# Side-chain swaps in a nanobody against a GIY-YIG domain protein

The target was a GIY-YIG domain-containing protein from Flavobacteriales. Its site combined strand residues with neighbouring helices and loops, including the C-terminal tail. All structures and binding effects described here were inferred by computation, not observed.

Target sequence: MKPGFVYIMTNKNHTTLYTGVTSNLPKRVQQHKETYYEQSFTSRYKLYILVYWESFQEIGDAIFREKQIKAGSRQKKLDLINSINPEWRDLTGDIENIMDPF

Starting nanobody: QVQLQESGGGLVQAGGSLRLSCTTSGFTFYFFAMSWFRQAPGEEREFVGAISWNGGYTDYADSVKGRFTISRDNAKNTFYLQMNSLKTEDTAVYYCAKNRGGEVARSESGVYYWGQGTQVTVSS

The predicted pose of the binder on its target:
Amino acid sequence: MKPGFVYIMTNKNHTTLYTGVTSNLPKRVQQHKETYYEQSFTSRYKLYILVYWESFQEIGDAIFREKQIKAGSRQKKLDLINSINPEWRDLTGDIENIMDPF
Amino acid sequence: QVQLQESGGGLVQAGGSLRLSCTTSGFTFYFFAMSWFRQAPGEEREFVGAISWNGGYTDYADSVKGRFTISRDNAKNTFYLQMNSLKTEDTAVYYCAKNRGGEVARSESGVYYWGQGTQVTVSS
Repeated sequence: MKPGFVYIMTNKNHTTLYTGVTSNLPKRVQQHKETYYEQSFTSRYKLYILVYWESFQEIGDAIFREKQIKAGSRQKKLDLINSINPEWRDLTGDIENIMDPF
Repeated sequence: QVQLQESGGGLVQAGGSLRLSCTTSGFTFYFFAMSWFRQAPGEEREFVGAISWNGGYTDYADSVKGRFTISRDNAKNTFYLQMNSLKTEDTAVYYCAKNRGGEVARSESGVYYWGQGTQVTVSS
């Protein structure tokens, strides 16, 4: 059984939203953050803040959900974020141990 | 098969206490936030409270804050509602609910699976 996670990353100013899917959420978020630091302050991309996530028992369900979210409007993504993270905190700390249950 | 089984409901006098349990199976409990909802006859189901996947956040409806406490035991795949200082308006069927993800959400739109419910009746 391979778990899945759908997530939304944003930039410092919350102006750009990126929806992704992964089987390992902490690793993927770290990859986003590492790419940001490796590129310095260039304009490559600035999507390093985790603002939303959903967990799934099987990666196939996460892939389907990710497609649903990507197909939706920006407002629908904002509604998802605000439903669990109205302060738009970086949720990286909340998920650090999710792949290690004990 | 996802299963959520509530227990601990019953009849109690106003001012009393009950502890509800939700035993779960058929999913990786640890990945998900869990919620309690309740429904009185003729009313819509309402949020009672929820706890995040790791227990780091809890949230409560204003009507129960300070009286109800939610906890979880991830090793036992079990989720609890401690209800103190019960009032007659707490009378309802209480539902354990599995959320879509690991963060707390107040609305039914964040719920993936529902338990069958357990009756709590508070008499004066």

Numbering ran sequentially along each chain, not by an antibody scheme. Initially, the binder's CDR1 (T28, Y30, F31, F32) met the target around S55 and the tail, while binder W53 in CDR2 and E103 in CDR3 both reached target W53. Each design was built on and compared with the baseline, the best design up to then.

## W53->I

Engineered into the baseline, W53->I was predicted to loosen binding greatly. The binder's tryptophan had lain against target W53, D94, I95, N97 and I98 and hydrogen-bonded to the D94 backbone. Isoleucine offered neither a broad ring nor a side-chain donor, probably why the design could not be placed reliably.

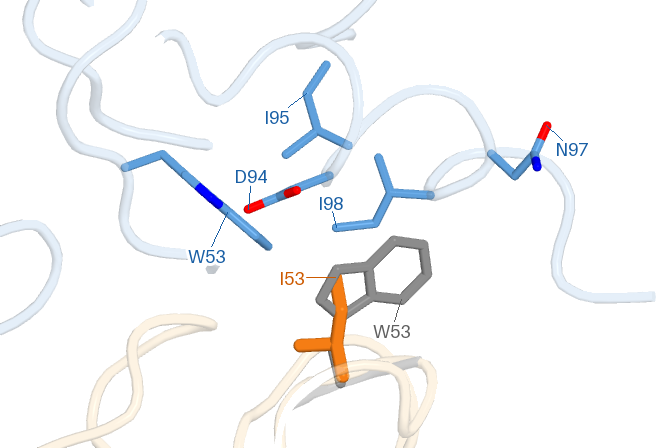
W53->I overlaid on the earlier pose, with the old side chain gray, the new one orange, and target W53, D94, I95, N97 and I98 blue. These views use one predicted model apiece and draw its polar contacts as dashes; only those that persist from model to model count as bonds in the text.

## Y57->R and E103->R

Together, Y57->R and E103->R sharply weakened predicted binding. Binder Y57 in CDR2 had lacked a steady contact, whereas E103 had hydrogen-bonded to target W53 and touched I84. No dependable pose emerged. Losing the glutamate's contacts was a plausible cause, but this design could not separate the swaps.

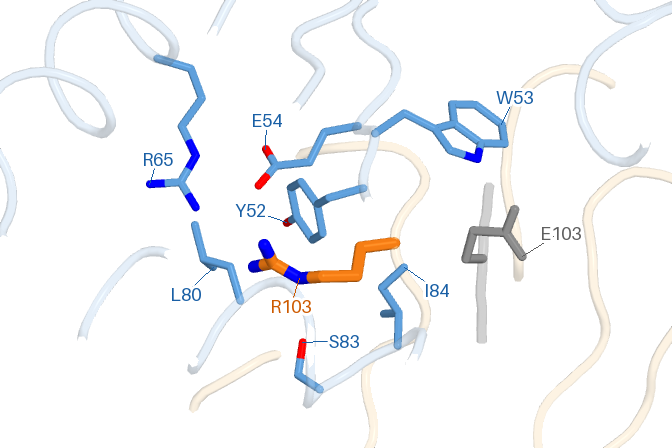
E103->R overlaid on the earlier pose, near target W53, R65 and I84.

## F32->T and R100->L

I'd call F32->T with R100->L a heavy loser for predicted binding. Binder F32 had rested on target S55 and F56, while R100 in CDR3 had grazed E54 and S55. The pair removed a ring and a charge at once, leaving the binding mode uncertain and the blame unassigned.

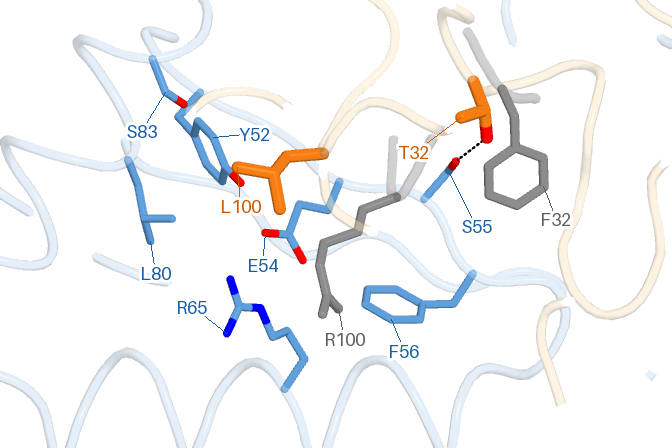
R100->L and F32->T, with target E54, S55, F56 and R65.

## Y30->V

One would expect the Y30->V design to bind more weakly than the baseline. Binder Y30 had hydrogen-bonded to the target backbone at N97, I98 and D100 and leaned on I98 and P101. Valine, which gave no trustworthy pose, was presumably too short to span that stretch of tail.

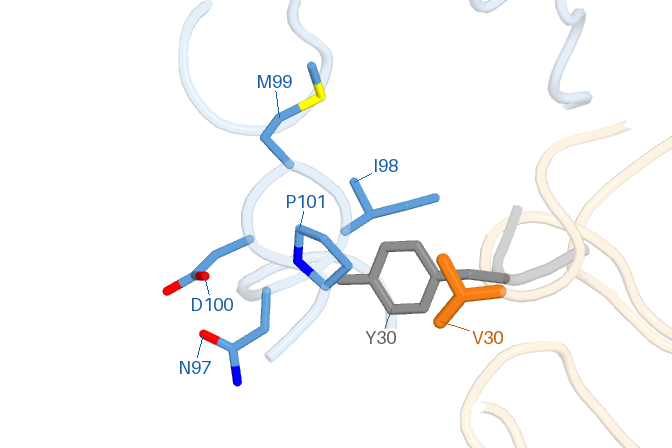
Y30->V overlaid on the earlier pose, beside target N97 through P101.

## Y112->M

Introduced into the baseline, Y112->M roughly preserved computed binding. Neither residue at this CDR3 position held a steady target contact. Elsewhere, binder E103 gained contact with target D94, and binder F32 lost target F56. The swap was not kept.

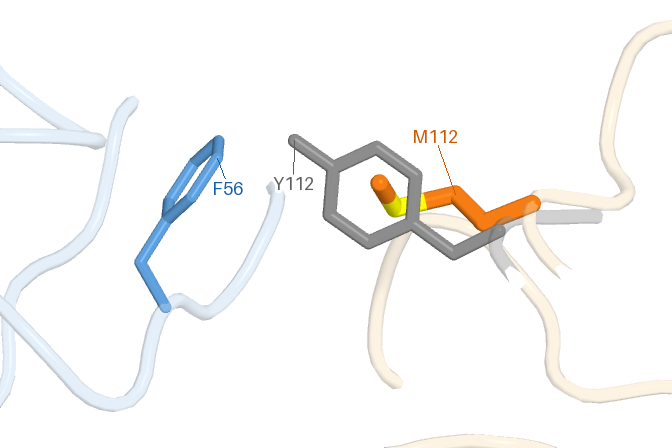
Y112->M, with target F56.

## F31->I and G110->F

F31->I with G110->F strengthened predicted binding. At binder position 31, isoleucine gave up target P3 and F5, kept I98 and the backbone hydrogen bond to S55, and settled against S55. In CDR3, where glycine had made no steady contact, F110 reached target Y52, L80 and S83.

Binder T28 also gained a hydrogen bond to target Q57 and binder Y112 met target F56, while binder Y30 lost some of its hold on the tail. Covering a largely hydrophobic patch with the new ring may have helped, but neither swap was tested alone. Both entered the baseline.

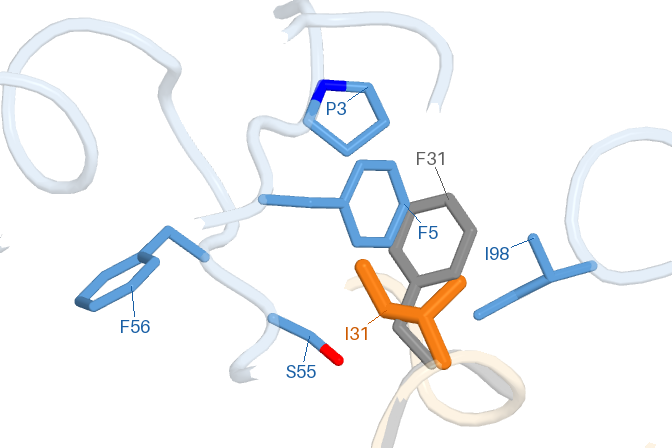
F31->I, with target P3, F5, S55 and I98.

## G101->Q and G102->R

I'd rate G101->Q with G102->R a major loss for modelled binding. In CDR3, G101 had brushed target E54 and S55, and the G102 backbone had hydrogen-bonded to S55. Long side chains may have crowded this close approach, though there was no reliable pose to confirm it.

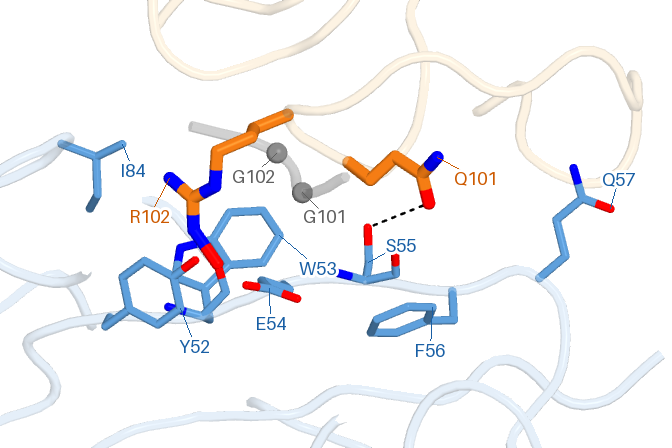
G102->R and G101->Q, beside target Y52 through Q57.

## F32->M

The F32->M design would be expected to bind far more weakly than the baseline. The binder's ring had covered target S55 and F56, and methionine yielded no convincing placement. Hydrophobicity alone apparently could not replace a flat, rigid side chain.

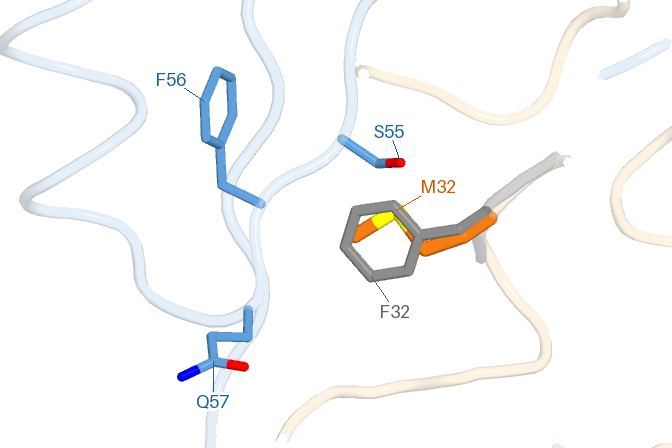
F32->M, with target S55, F56 and Q57.

## Y30->F and G101->N

Built into the baseline, Y30->F and G101->N loosened predicted binding severely. Binder Y30 had rested on target P101, with G101 just reaching E54 and S55. The new complex was unresolved, so the missing hydroxyl, the lost glycine or both could have been responsible.

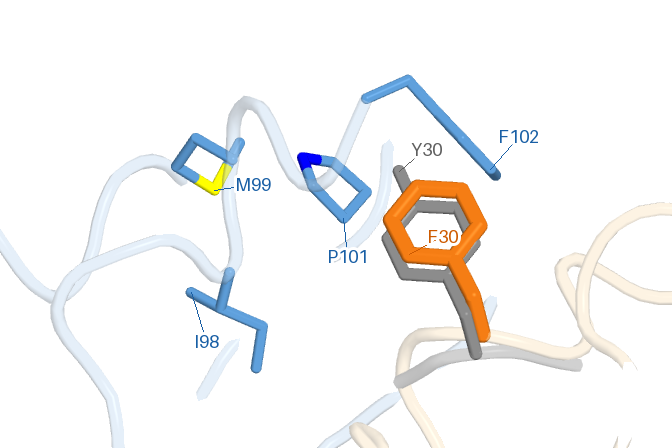
Y30->F, with target I98, P101 and F102.

## F32->T

F32->T alone weakened computed binding. Small, polar threonine probably could not reproduce the ring's contact with target S55 and F56, and no firm pose was found. Like methionine, it pointed to a preference for phenylalanine here.

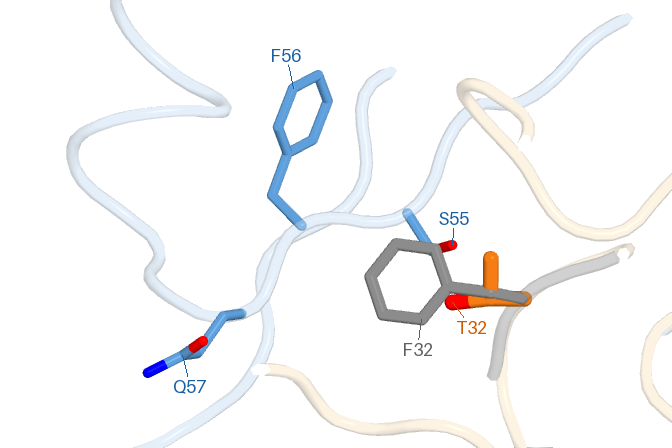
F32->T, with target S55, F56 and Q57.

## G102->R

I'd call G102->R a big loser for predicted binding. Glycine had bonded to target S55 through its backbone, whereas arginine left the binder without a credible placement. This swap was thus damaging even without G101->Q, perhaps because the loop needed glycine's small size or flexibility.

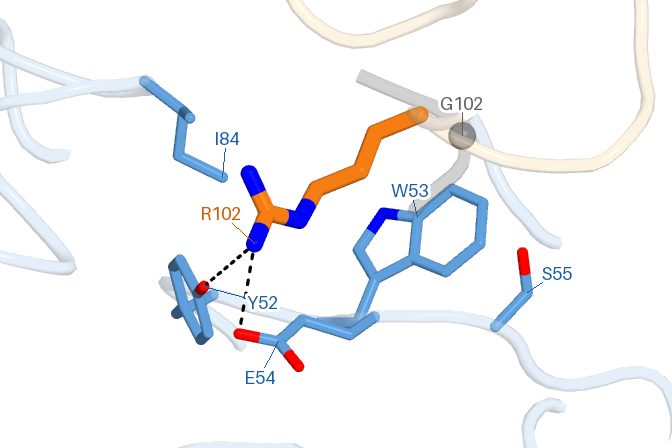
G102->R, with target Y52 through S55 and I84.

## Y57->R

One would expect the Y57->R design to bind more tightly than the baseline. Tyrosine had had no steady partner, but arginine lay against target R89, and binder W53 gained contact with target D94 and I95. Like charges normally repel, so the added packing may have outweighed that cost. The swap was carried forward. It also cast suspicion on E103->R in the earlier pair, although the baseline had since changed.

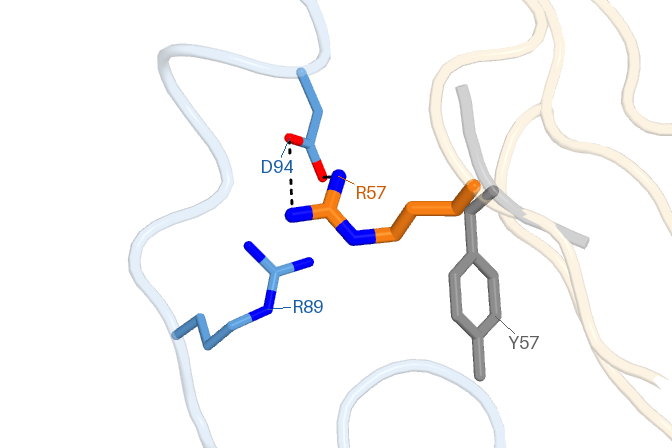
Y57->R, with target R89 and D94.

## I31->P

Placed in the baseline, I31->P greatly loosened modelled binding. Proline kept isoleucine's contact with target I98 and backbone bond to S55, and touched F5, but the pose shifted. Binder T28 lost its hydrogen bonds to target Q57, and binder G102 its bond to target S55. Proline's constrained backbone may have reshaped CDR1 and displaced the rest.

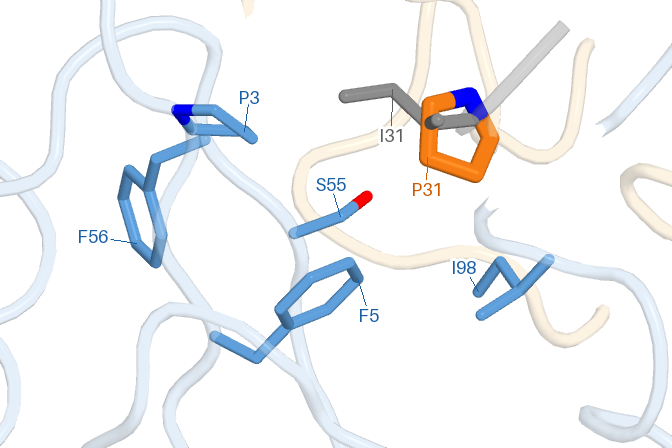
I31->P, with target F5, S55 and I98.

## Y30->N and R57->T

Y30->N with R57->T weakened predicted binding drastically. Binder Y30 had contacted target P101, and binder R57 target R89. Both replacements were shorter and may have fallen out of reach, but the pose was too uncertain to tell.

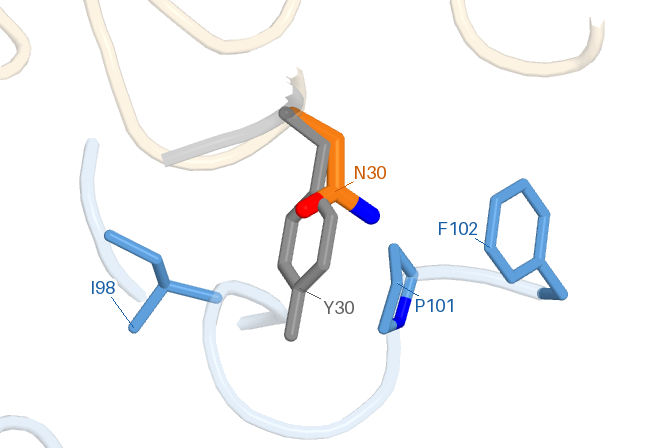
Y30->N overlaid on the earlier pose, near target I98, P101 and F102.

## I31->L

I'd call I31->L a winner for predicted binding. Leucine traded isoleucine's packing against target S55 for contact with F5, retaining I98 and the backbone bond to S55. Binder W53 lost its packing against target D94. Leucine's shape plausibly suited the hydrophobic F5 and I98 surface without imposing proline's backbone constraint. It joined the baseline.

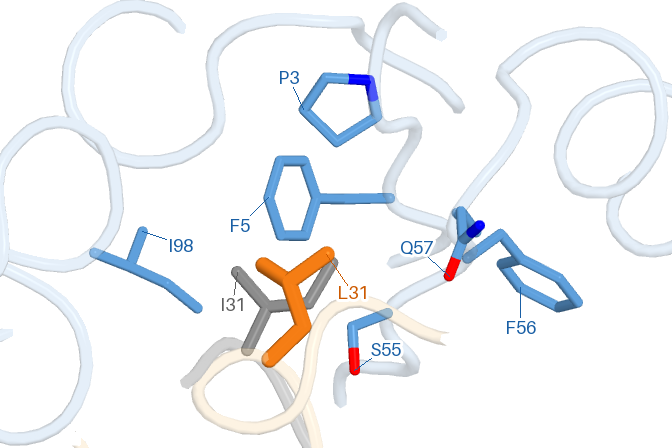
I31->L, with target F5, S55 and I98.

## N99->L

The N99->L design would be expected to bind about as tightly as the baseline. Neither side chain at this CDR3 position steadily touched the target, so the added hydrophobicity seemingly had nothing to engage. N99 stayed.

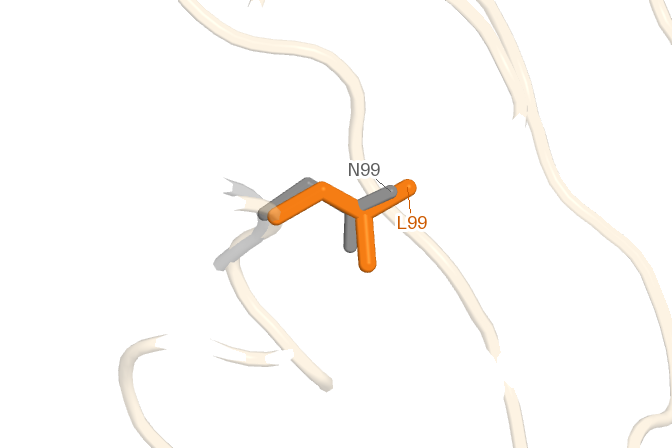
N99->L, with no target residue near enough to draw.

## Y30->N

Engineered alone into the baseline, Y30->N loosened predicted binding. Tyrosine had lain against target P101 and F102, whereas asparagine only skimmed P101. As with valine, a shorter side chain seemed unable to cover the tail. Y30 stayed.

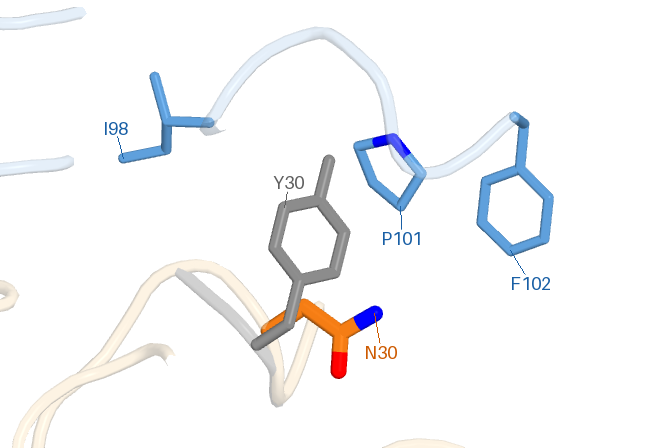
Y30->N, with target I98, P101 and F102.

## The resulting design and the target's preferences

The best design carried F31->L, Y57->R and G110->F. It ranked far above the start in predicted binding, with a confidently modelled interface.

Final nanobody: QVQLQESGGGLVQAGGSLRLSCTTSGFTFYLFAMSWFRQAPGEEREFVGAISWNGGRTDYADSVKGRFTISRDNAKNTFYLQMNSLKTEDTAVYYCAKNRGGEVARSESFVYYWGQGTQVTVSS

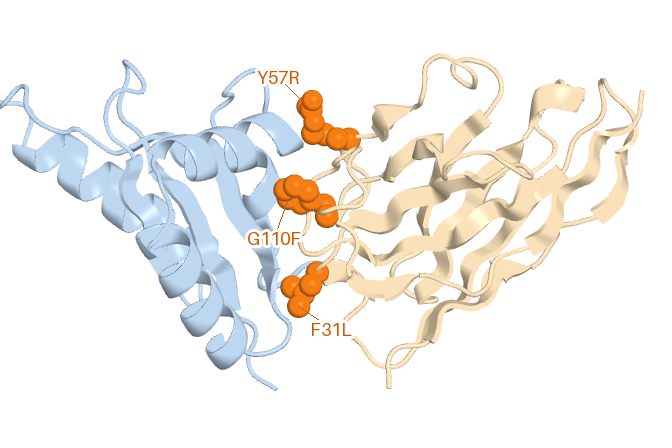
The final complex, with the target pale blue, the binder pale orange and side chains differing from the start as orange spheres.

The predictions favored aromatic binder residues across the site: Y30 on target P101 and F102, F32 on target S55 and F56, and W53 on target W53, N97 and I98. Binder F110 added a ring against target Y52, S83 and I84, though its own contribution was never isolated. Leucine was preferred to isoleucine or proline at binder position 31, and arginine to tyrosine at 57, despite the nearby target R89.

The favored designs also kept hydrogen bonds from binder T28 to target Q57, from the backbones of binder residues 31 and 102 to target S55, and from binder E103 to target W53. Swaps at binder positions 99 and 112 offered no gain. The predictions argued against the non-aromatic replacements tried at 30, 32 and 53, proline at 31, a bulky residue such as arginine at 102 and, less certainly, charge reversal at 103.